The starting design is a nanobody that sits against a helical, alanine-rich patch of its target, a 2'-5' RNA ligase, mainly through CDR2 and CDR3.

Target: MGEDGEPAEAAGESTDAAPAHPFVAVAFVDPTGIGQRFGKRHWPLHVTLLRFDTAPAAAHAAVAGAVAASGAALPLRVRIGADADFGYRGRVRVSLVEPDAGLQVLHDRLREAVAAVGGRIHSPQHTGHGFRPHVSVQGERRVHTGQVVTLATVALVDMAPDGDTDWRVPLEAWP

Starting binder: QVQLQESGGGLVQPGGSLRLSCAASGTVSISNAMGWYRQAPGKERELVASILSGDVTHYAESVEGRFTISRDNVKNTLYLQMNSLKPEDTAMYYCRDIFSESWGQGTQVTVSS

Predicted starting complex, target first:
Amino acid sequence: MGEDGEPAEAAGESTDAAPAHPFVAVAFVDPTGIGQRFGKRHWPLHVTLLRFDTAPAAAHAAVAGAVAASGAALPLRVRIGADADFGYRGRVRVSLVEPDAGLQVLHDRLREAVAAVGGRIHSPQHTGHGFRPHVSVQGERRVHTGQVVTLATVALVDMAPDGDTDWRVPLEAWP
Amino acid sequence: QVQLQESGGGLVQPGGSLRLSCAASGTVSISNAMGWYRQAPGKERELVASILSGDVTHYAESVEGRFTISRDNVKNTLYLQMNSLKPEDTAMYYCRDIFSESWGQGTQVTVSS
């Protein structure tokens, strides 16, 4: 996720279009606090659930609704599987998460909620059936094959706080 | 066993109004994320309006300003008020929990002189 060539800032301003803002829903592996700002190349370890654009109030409502609709899936205990190379030309080293029905349901509910509020899903070929949950290696920090990690919350992360695409900030988490 | 029942459709002239109702029964709650969808002949179903937690609403561009989604949690009923109807609004209308995989029979809205 964080190093796989994230989209550049949108070109030009339009005063006539509903404002769409870039977000990502993630489950953090590293404890990460609401409002804890971090650089785009310095993500805490996490599993990306869905990257999307939408109006800000709609984003909060969509993620809240999707988590509520996912039942009591959280916390999820997931097992880390094999390494793989993702991203543009395979340049992002990741650890795959072994198939987990709860994680798939959570991802699917996020897709439905974002679509229901007119949001735009990034890289749709990697969603739904194509969803491949993983944890990207972050420098020397990583998860390891066979490790069981607990995904306790879903966080909504602002991908351009104050319009600055160099930074990220978790805005809200559920539960 | 879970059931949503749409009603309130009919034939109306352009510029007219209709109010659709969606009664939920069984274990279905309309307090979660709900939507109205429509399908015209030969076209794919499309989301018309949604209402999420905290009563956050969203509308398709084609109906914004003319349609209003609302709900009554006491009656467990979802509504769609449709004003200034146009022939292009002609379709079968369905209510749905947006996370559900099932669809009801819907209610037909026909806008014609």

Residues are numbered sequentially along each chain, not by an antibody scheme. All structures and binding outcomes here come from computation, and none has been measured.

In CDR3, Phe99 lies against target Gly65, Ala66, Ala69, Arg109, Glu112 and Ala113. Binder Leu47 and Ile98 touch target Ala116, whose backbone forms a hydrogen bond with binder Ser50. In CDR2, Leu52 and Val56 meet target Ala61, while His58 rests on target Val117 and Gly118. Each candidate is made from the working design, the best so far, and compared with it.

## Candidate 1: L52F/S53K/F99P

Binder Leu52 touches target Ala61, Ala62 and Val117, Ser53 grazes target Ala61 and Gly65, and Phe99 covers its broad patch. Replacing all three is expected to hurt, and the candidate cannot be placed reliably. Losing the Phe99 ring is a plausible cause, but the mutations cannot be judged separately.

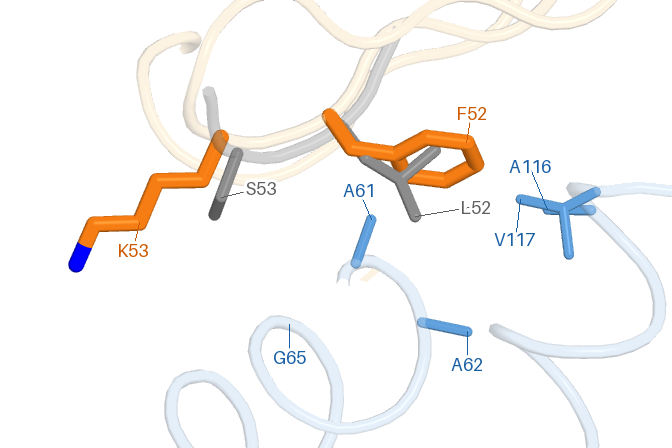
L52F and S53K near target Ala61, Gly65 and Val117, with old side chains gray, new ones orange and target residues blue. These views use one predicted model apiece and draw its polar contacts as dashes; the discussion ignores those that don't recur across predictions.

## Candidate 2: H58S

Binder His58 hydrogen-bonds to the backbone of target Val117 and leans on Val117 and Gly118. With serine here, the candidate is inferior by the score. No dependable pose emerges; serine is probably too short to cover the surface the ring reaches.

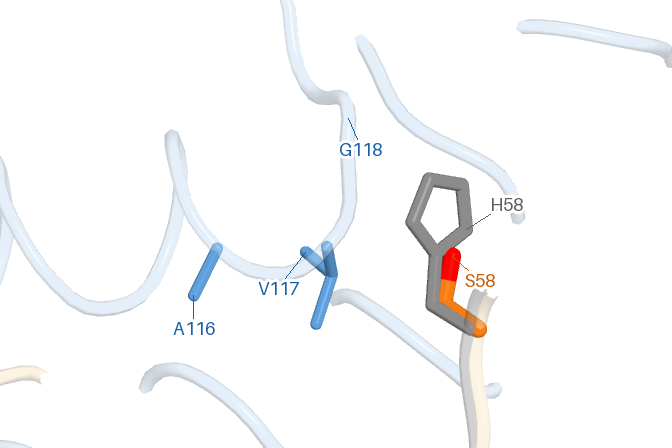
H58S beside target Ala116, Val117 and Gly118.

## Candidate 3: I98K

Lysine replaces binder Ile98, which contacts target Ala116. The mutation is expected to hurt. Its contacts are uncertain, but a flexible, charged side chain seems a poor partner for an alanine methyl group.

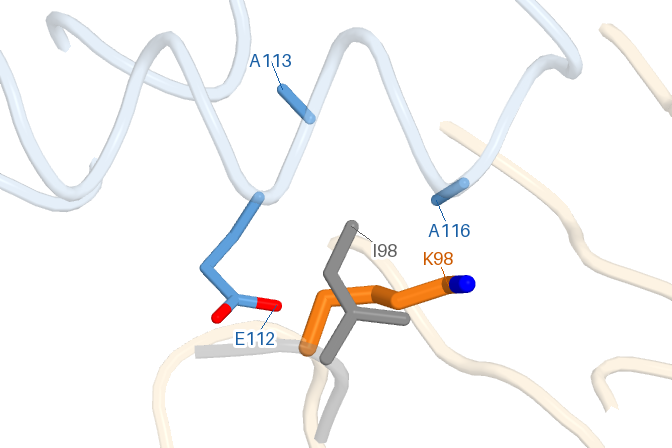
I98K near target Glu112, Ala113 and Ala116.

## Candidate 4: H58F

Binder His58, with its packing and its hydrogen bond to target Val117, becomes phenylalanine. This is expected to help, and H58F enters the working design. The new ring still covers target Val117 and Gly118 but cannot make the hydrogen bond. Taken with the serine result, this suggests that ring packing matters more than that bond in this pose.

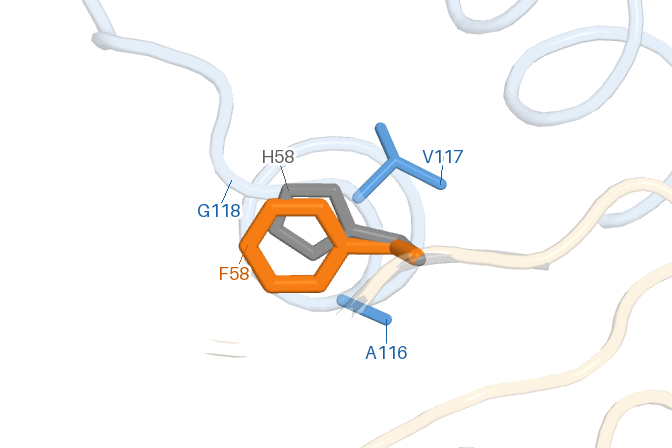
H58F beside target Ala116, Val117 and Gly118.

## Candidate 5: S50W

Binder Ser50, hydrogen-bonded to the backbone of target Ala116, becomes tryptophan. By the score, the result is far inferior, and it has no reliable placement. The hydroxyl is gone, and the large indole probably finds no room so close to the target helix.

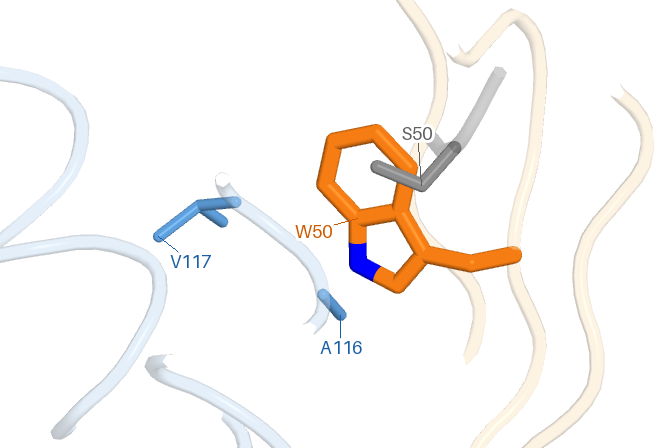
S50W near target Ala116 and Val117.

## Candidate 6: I98Y

Tyrosine takes the place of binder Ile98 against target Ala116. The change is expected to hurt and leaves the pose uncertain. Since lysine also fares poorly, this position seems to prefer a compact, nonpolar side chain to a longer one with a polar tip.

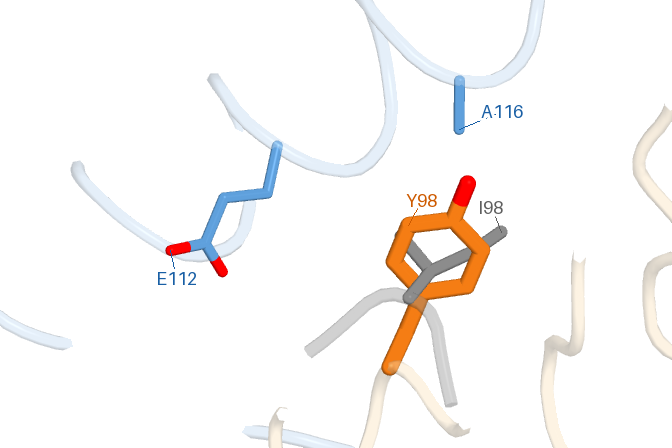
I98Y near target Glu112 and Ala116.

## Candidate 7: S53P

Binder Ser53, which now just brushes target Ala61 and Ala64, becomes proline. The candidate is superior by the score, so S53P joins H58F in the working design. Pro53 makes no consistent contact with the target, so contacts do not explain the gain. Proline restricts the backbone and may hold CDR2 in a useful shape.

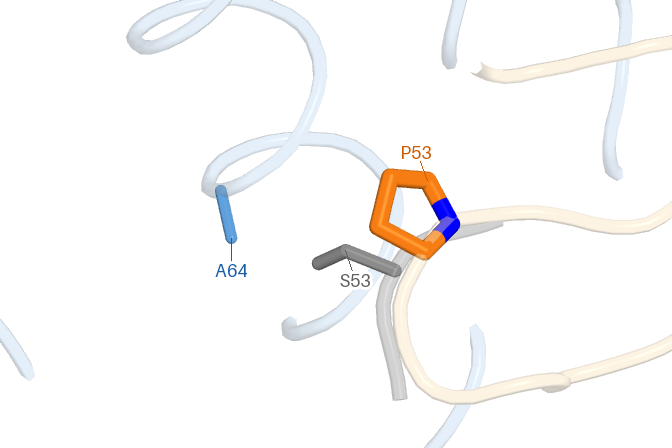
S53P near target Ala64.

## Candidate 8: F99K

Lysine replaces binder Phe99, which lies against target Gly65, Ala69, Arg109, Glu112 and Ala113. This is expected to hurt badly, and no trustworthy pose is found. Small residues leave a helix surface open to a flat ring, and lysine probably cannot supply that coverage, even with target Glu112 nearby as a possible charge partner.

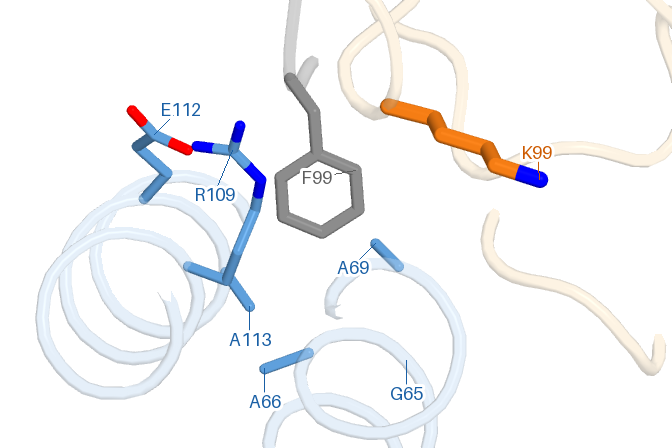
F99K among target Gly65, Ala69, Arg109, Glu112 and Ala113.

## Candidate 9: I30V/F58Y/F99V

Binder Ile30 has no lasting target contact, Phe58 covers target Val117 and Gly118, and Phe99 spans the patch around target Gly65 and Ala113. The triple mutant is inferior by the score.

The pose shifts. Tyr58 touches target Ala58 and Val117, Val99 reaches only target Glu112, and binder Leu52 trades target Ala61 and Val117 for Ala113. The shrunken footprint at position 99 is a likely contributor, though it is not isolated.

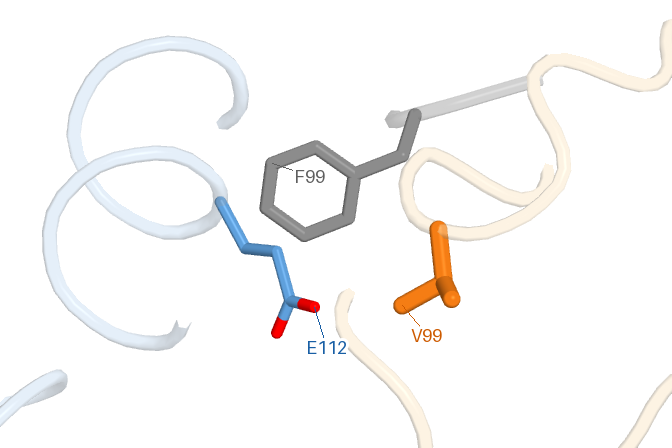
F99V beside target Glu112.

## Candidate 10: T57N/F58H/E101P

Binder Thr57 and Glu101 make no regular contact with the target, while Phe58 rests on target Val117 and Gly118. Together, the mutations are expected to help. All three are carried forward with S53P, which undoes H58F.

In a shifted pose, the binder engages a loop near the target's N-terminus. Asn57 hydrogen-bonds to the backbone of target Ala11 and Ser14, and pairs main chain to main chain with target Glu13 and Thr15. His58 regains its bond to target Val117 and adds one to Asp16. Binder Asp55 makes a backbone bond with target Glu13, and binder Arg19 forms a salt bridge with target Glu9. Pro101 has no steady partner. The new polar network probably explains the gain, but no single mutation can take the credit.

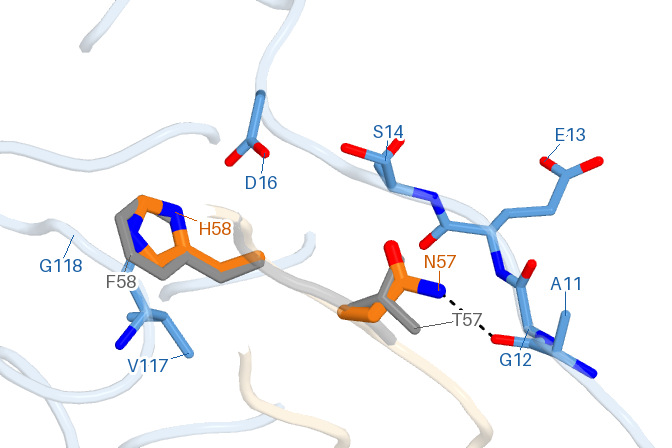
F58H and T57N with target Ala11, Glu13, Ser14, Asp16 and Val117.

## Candidate 11: L52V/H58L/Y59V

Binder Leu52 touches target Ala61 and Val117, and His58 bonds to target Asp16 and Val117. Binder Tyr59 leans on target Ser14 and bonds through its backbone to Asp16. Changing all three gives a far inferior score and no credible pose. Leucine cannot make histidine's side-chain hydrogen bonds, and both valines shorten the binder's reach; either effect could contribute.

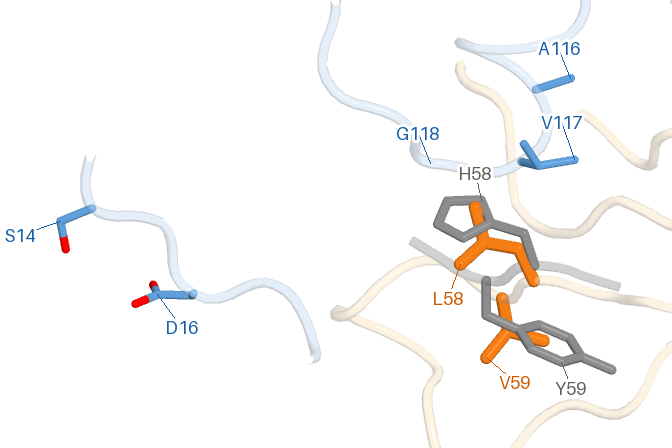
H58L and Y59V near target Ser14, Asp16 and Val117.

## Candidate 12: H58R

Arginine replaces binder His58, which links target Asp16 with Val117 and Gly118. The mutation is expected to hurt greatly, and the binder cannot be positioned with confidence. A positive charge might seem to suit the aspartate, but arginine is probably too long and flexible to reproduce the ring's fit.

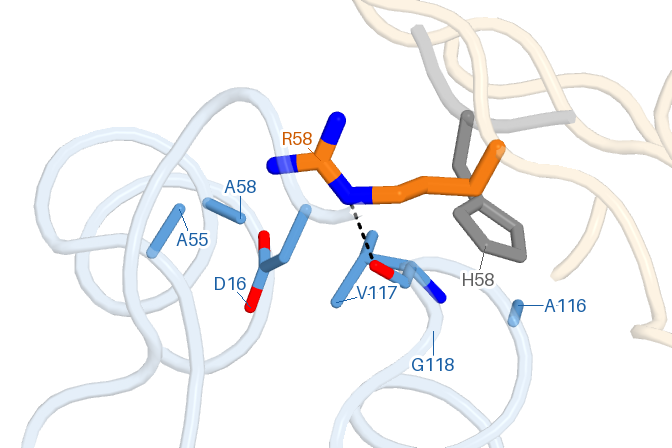
H58R among target Asp16, Ala58, Val117 and Gly118.

## Candidate 13: H58Y

The same binder histidine, hydrogen-bonded to target Asp16 and Val117, becomes tyrosine. The score rates this candidate inferior. Tyr58 still covers target Val117 and Gly118, but both bonds vanish and the pose moves, costing binder Arg19, Asp55 and Val56 contacts with the target loop. Ring packing serves well in candidate 4, but with the loop engaged, histidine's polar atoms appear to matter too.

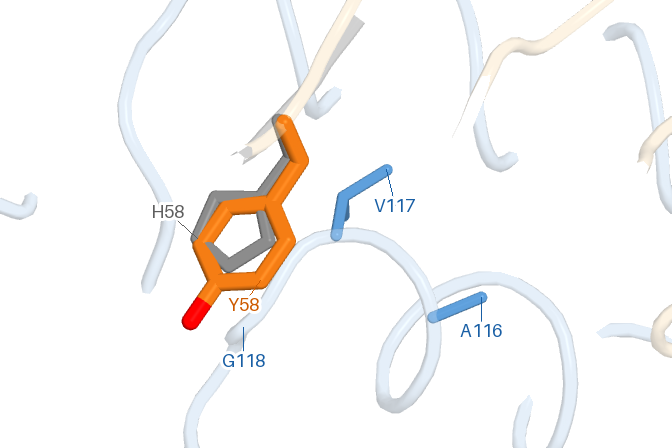
H58Y beside target Ala116, Val117 and Gly118.

## Candidate 14: D55G/N57Q/F99L

Binder Asp55 contacts target Gly12 and Glu13, Asn57 bonds along the same loop, and Phe99 covers its helical patch. This combination is expected to do considerable harm, and its pose is unresolved. Glycine may loosen CDR2, glutamine may overshoot asparagine's partners, and leucine offers less surface than phenylalanine. Their shares are unknown.

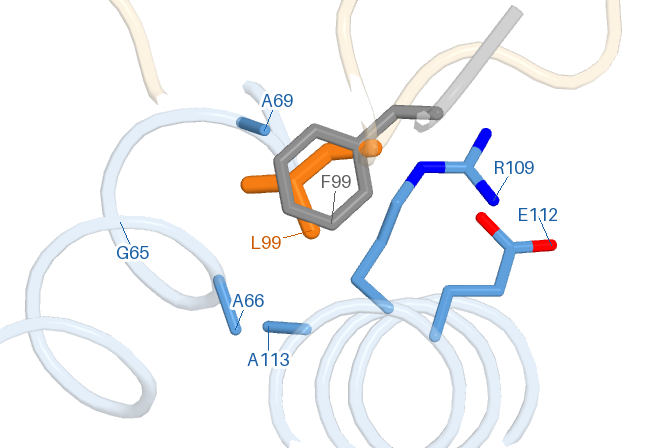
F99L among target Gly65, Ala69, Arg109 and Glu112.

## Candidate 15: Y59Q

Binder Tyr59, which touches target Ser14 and makes a backbone hydrogen bond to Asp16, becomes glutamine. The result is superior by the score and becomes the working design.

Gln59 keeps the backbone bond but not the Ser14 contact. Binder Asn32 now touches and hydrogen-bonds to target Gly65, and Pro53 meets target Ala64. Meanwhile, binder Asn57 loses its bond to target Ser14, and binder Glu64 stops pressing against target Asp16. Removing the ring may let the binder settle closer to the helix and ease a meeting of like charges.

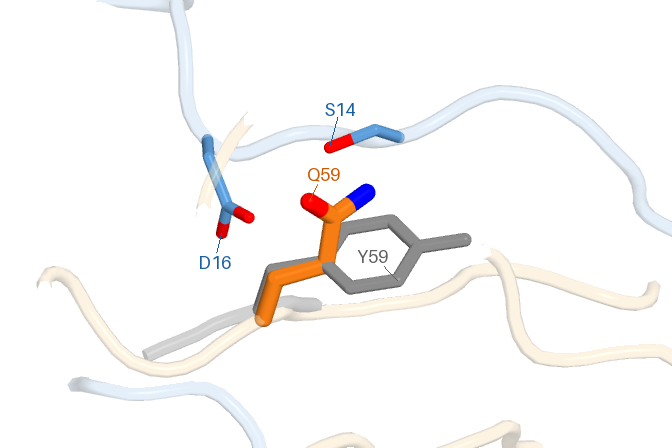
Y59Q near target Ser14 and Asp16.

## Candidate 16: V56L/N57T/H58Y

Binder Val56 nestles among target Thr15, Ala57, Ala58 and Ala61. Its neighbor Asn57 bonds to target Ala11, Glu13 and Thr15, and His58 to target Asp16 and Val117. Mutating the three is expected to hurt severely.

Leu56 retains only target Ala58, Thr57 only a backbone bond to target Thr15, and Tyr58 only its packing against target Val117 and Gly118. Binder Asn32 also leaves target Gly65. The thinner network probably accounts for the decline, though the blame cannot be divided.

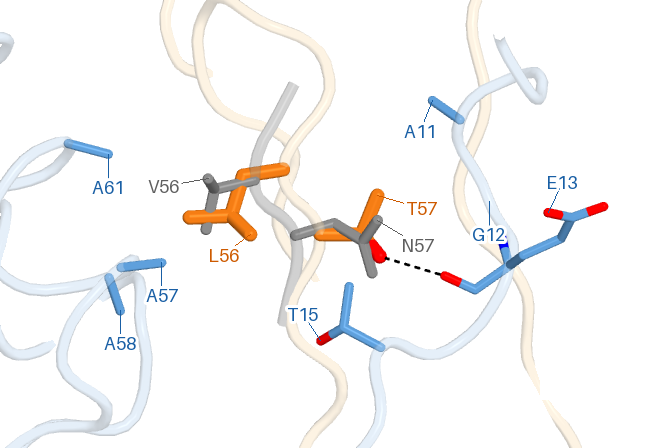
N57T and V56L with target Ala11, Glu13, Thr15, Ala58 and Ala61.

## Candidate 17: P53S

Binder Pro53, now against target Ala64 and Gly65, reverts to serine. The candidate is far inferior by the score. Ser53 only skims target Ala61 and Ala64, binder Asn32 loses target Gly65, and binder Ser50 loses its packing against target Ala116. These wider losses support the idea that proline organizes the surrounding binding surface.

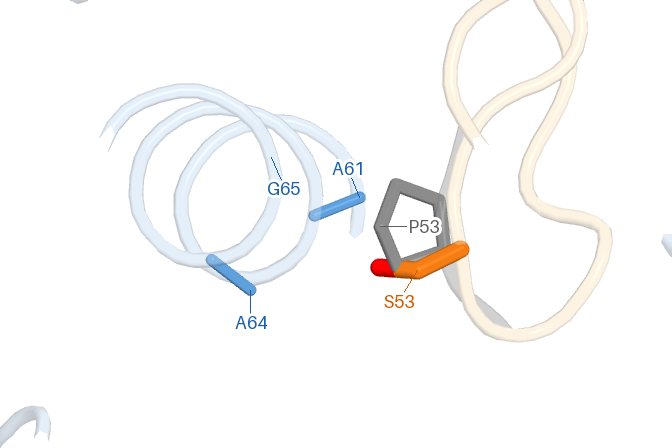
P53S near target Ala61, Ala64 and Gly65.

## Candidate 18: F99W

Tryptophan replaces binder Phe99 over target Gly65, Ala66, Ala69, Arg109, Glu112 and Ala113. The substitution is expected to hurt. Trp99 keeps most of these contacts and adds a hydrogen bond to the backbone of target Arg109. However, it cedes target Ala113 to binder Ile98, and Pro53 loses target Ala64. The larger ring may disturb the overall fit more than the extra bond repays.

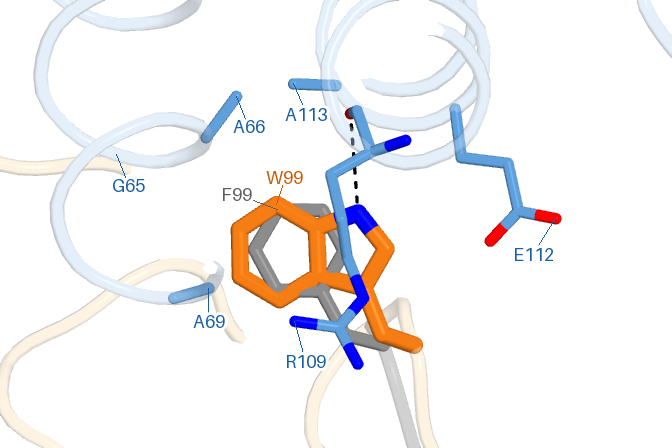
F99W among target Gly65, Ala69, Arg109 and Ala113.

## The resulting design

The best design overall is candidate 15, which carries S53P/T57N/Y59Q/E101P relative to the start. It is far superior to the starting design by the score, and its interface is predicted with confidence.

Final binder: QVQLQESGGGLVQPGGSLRLSCAASGTVSISNAMGWYRQAPGKERELVASILPGDVNHQAESVEGRFTISRDNVKNTLYLQMNSLKPEDTAMYYCRDIFSPSWGQGTQVTVSS

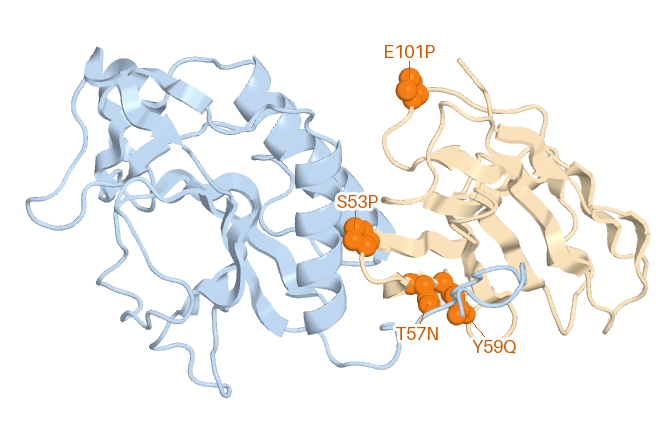
The final complex, with the target pale blue, the binder pale orange and side chains that differ from the start as orange spheres.

The predictions favor a binder that covers the target's small helical residues with closely fitting side chains while hydrogen-bonding to its N-terminal loop. On the helices, they favor phenylalanine at binder position 99, a compact nonpolar residue such as isoleucine at 98, a small one such as serine at 50, and proline at 53. Binder Leu52 and Val56 add nonpolar packing, although neither is tested alone.

Along the loop, the favored arrangement has binder Asn57 bonding to the target backbone, His58 bridging target Asp16 and Val117, and glutamine rather than tyrosine at 59. Binder framework residues, including Arg19 and Ser70, extend the interface to target Glu9. Asn57 and Pro101 arrive together, so their separate worth is unknown.

The predictions argue against lysine at 98 or 99, extra bulk at 50, 98 or 99, and replacing Pro53 or, once the loop is engaged, His58. On this surface, they favor preserving the fit of the whole interface over adding one charge or hydrogen bond.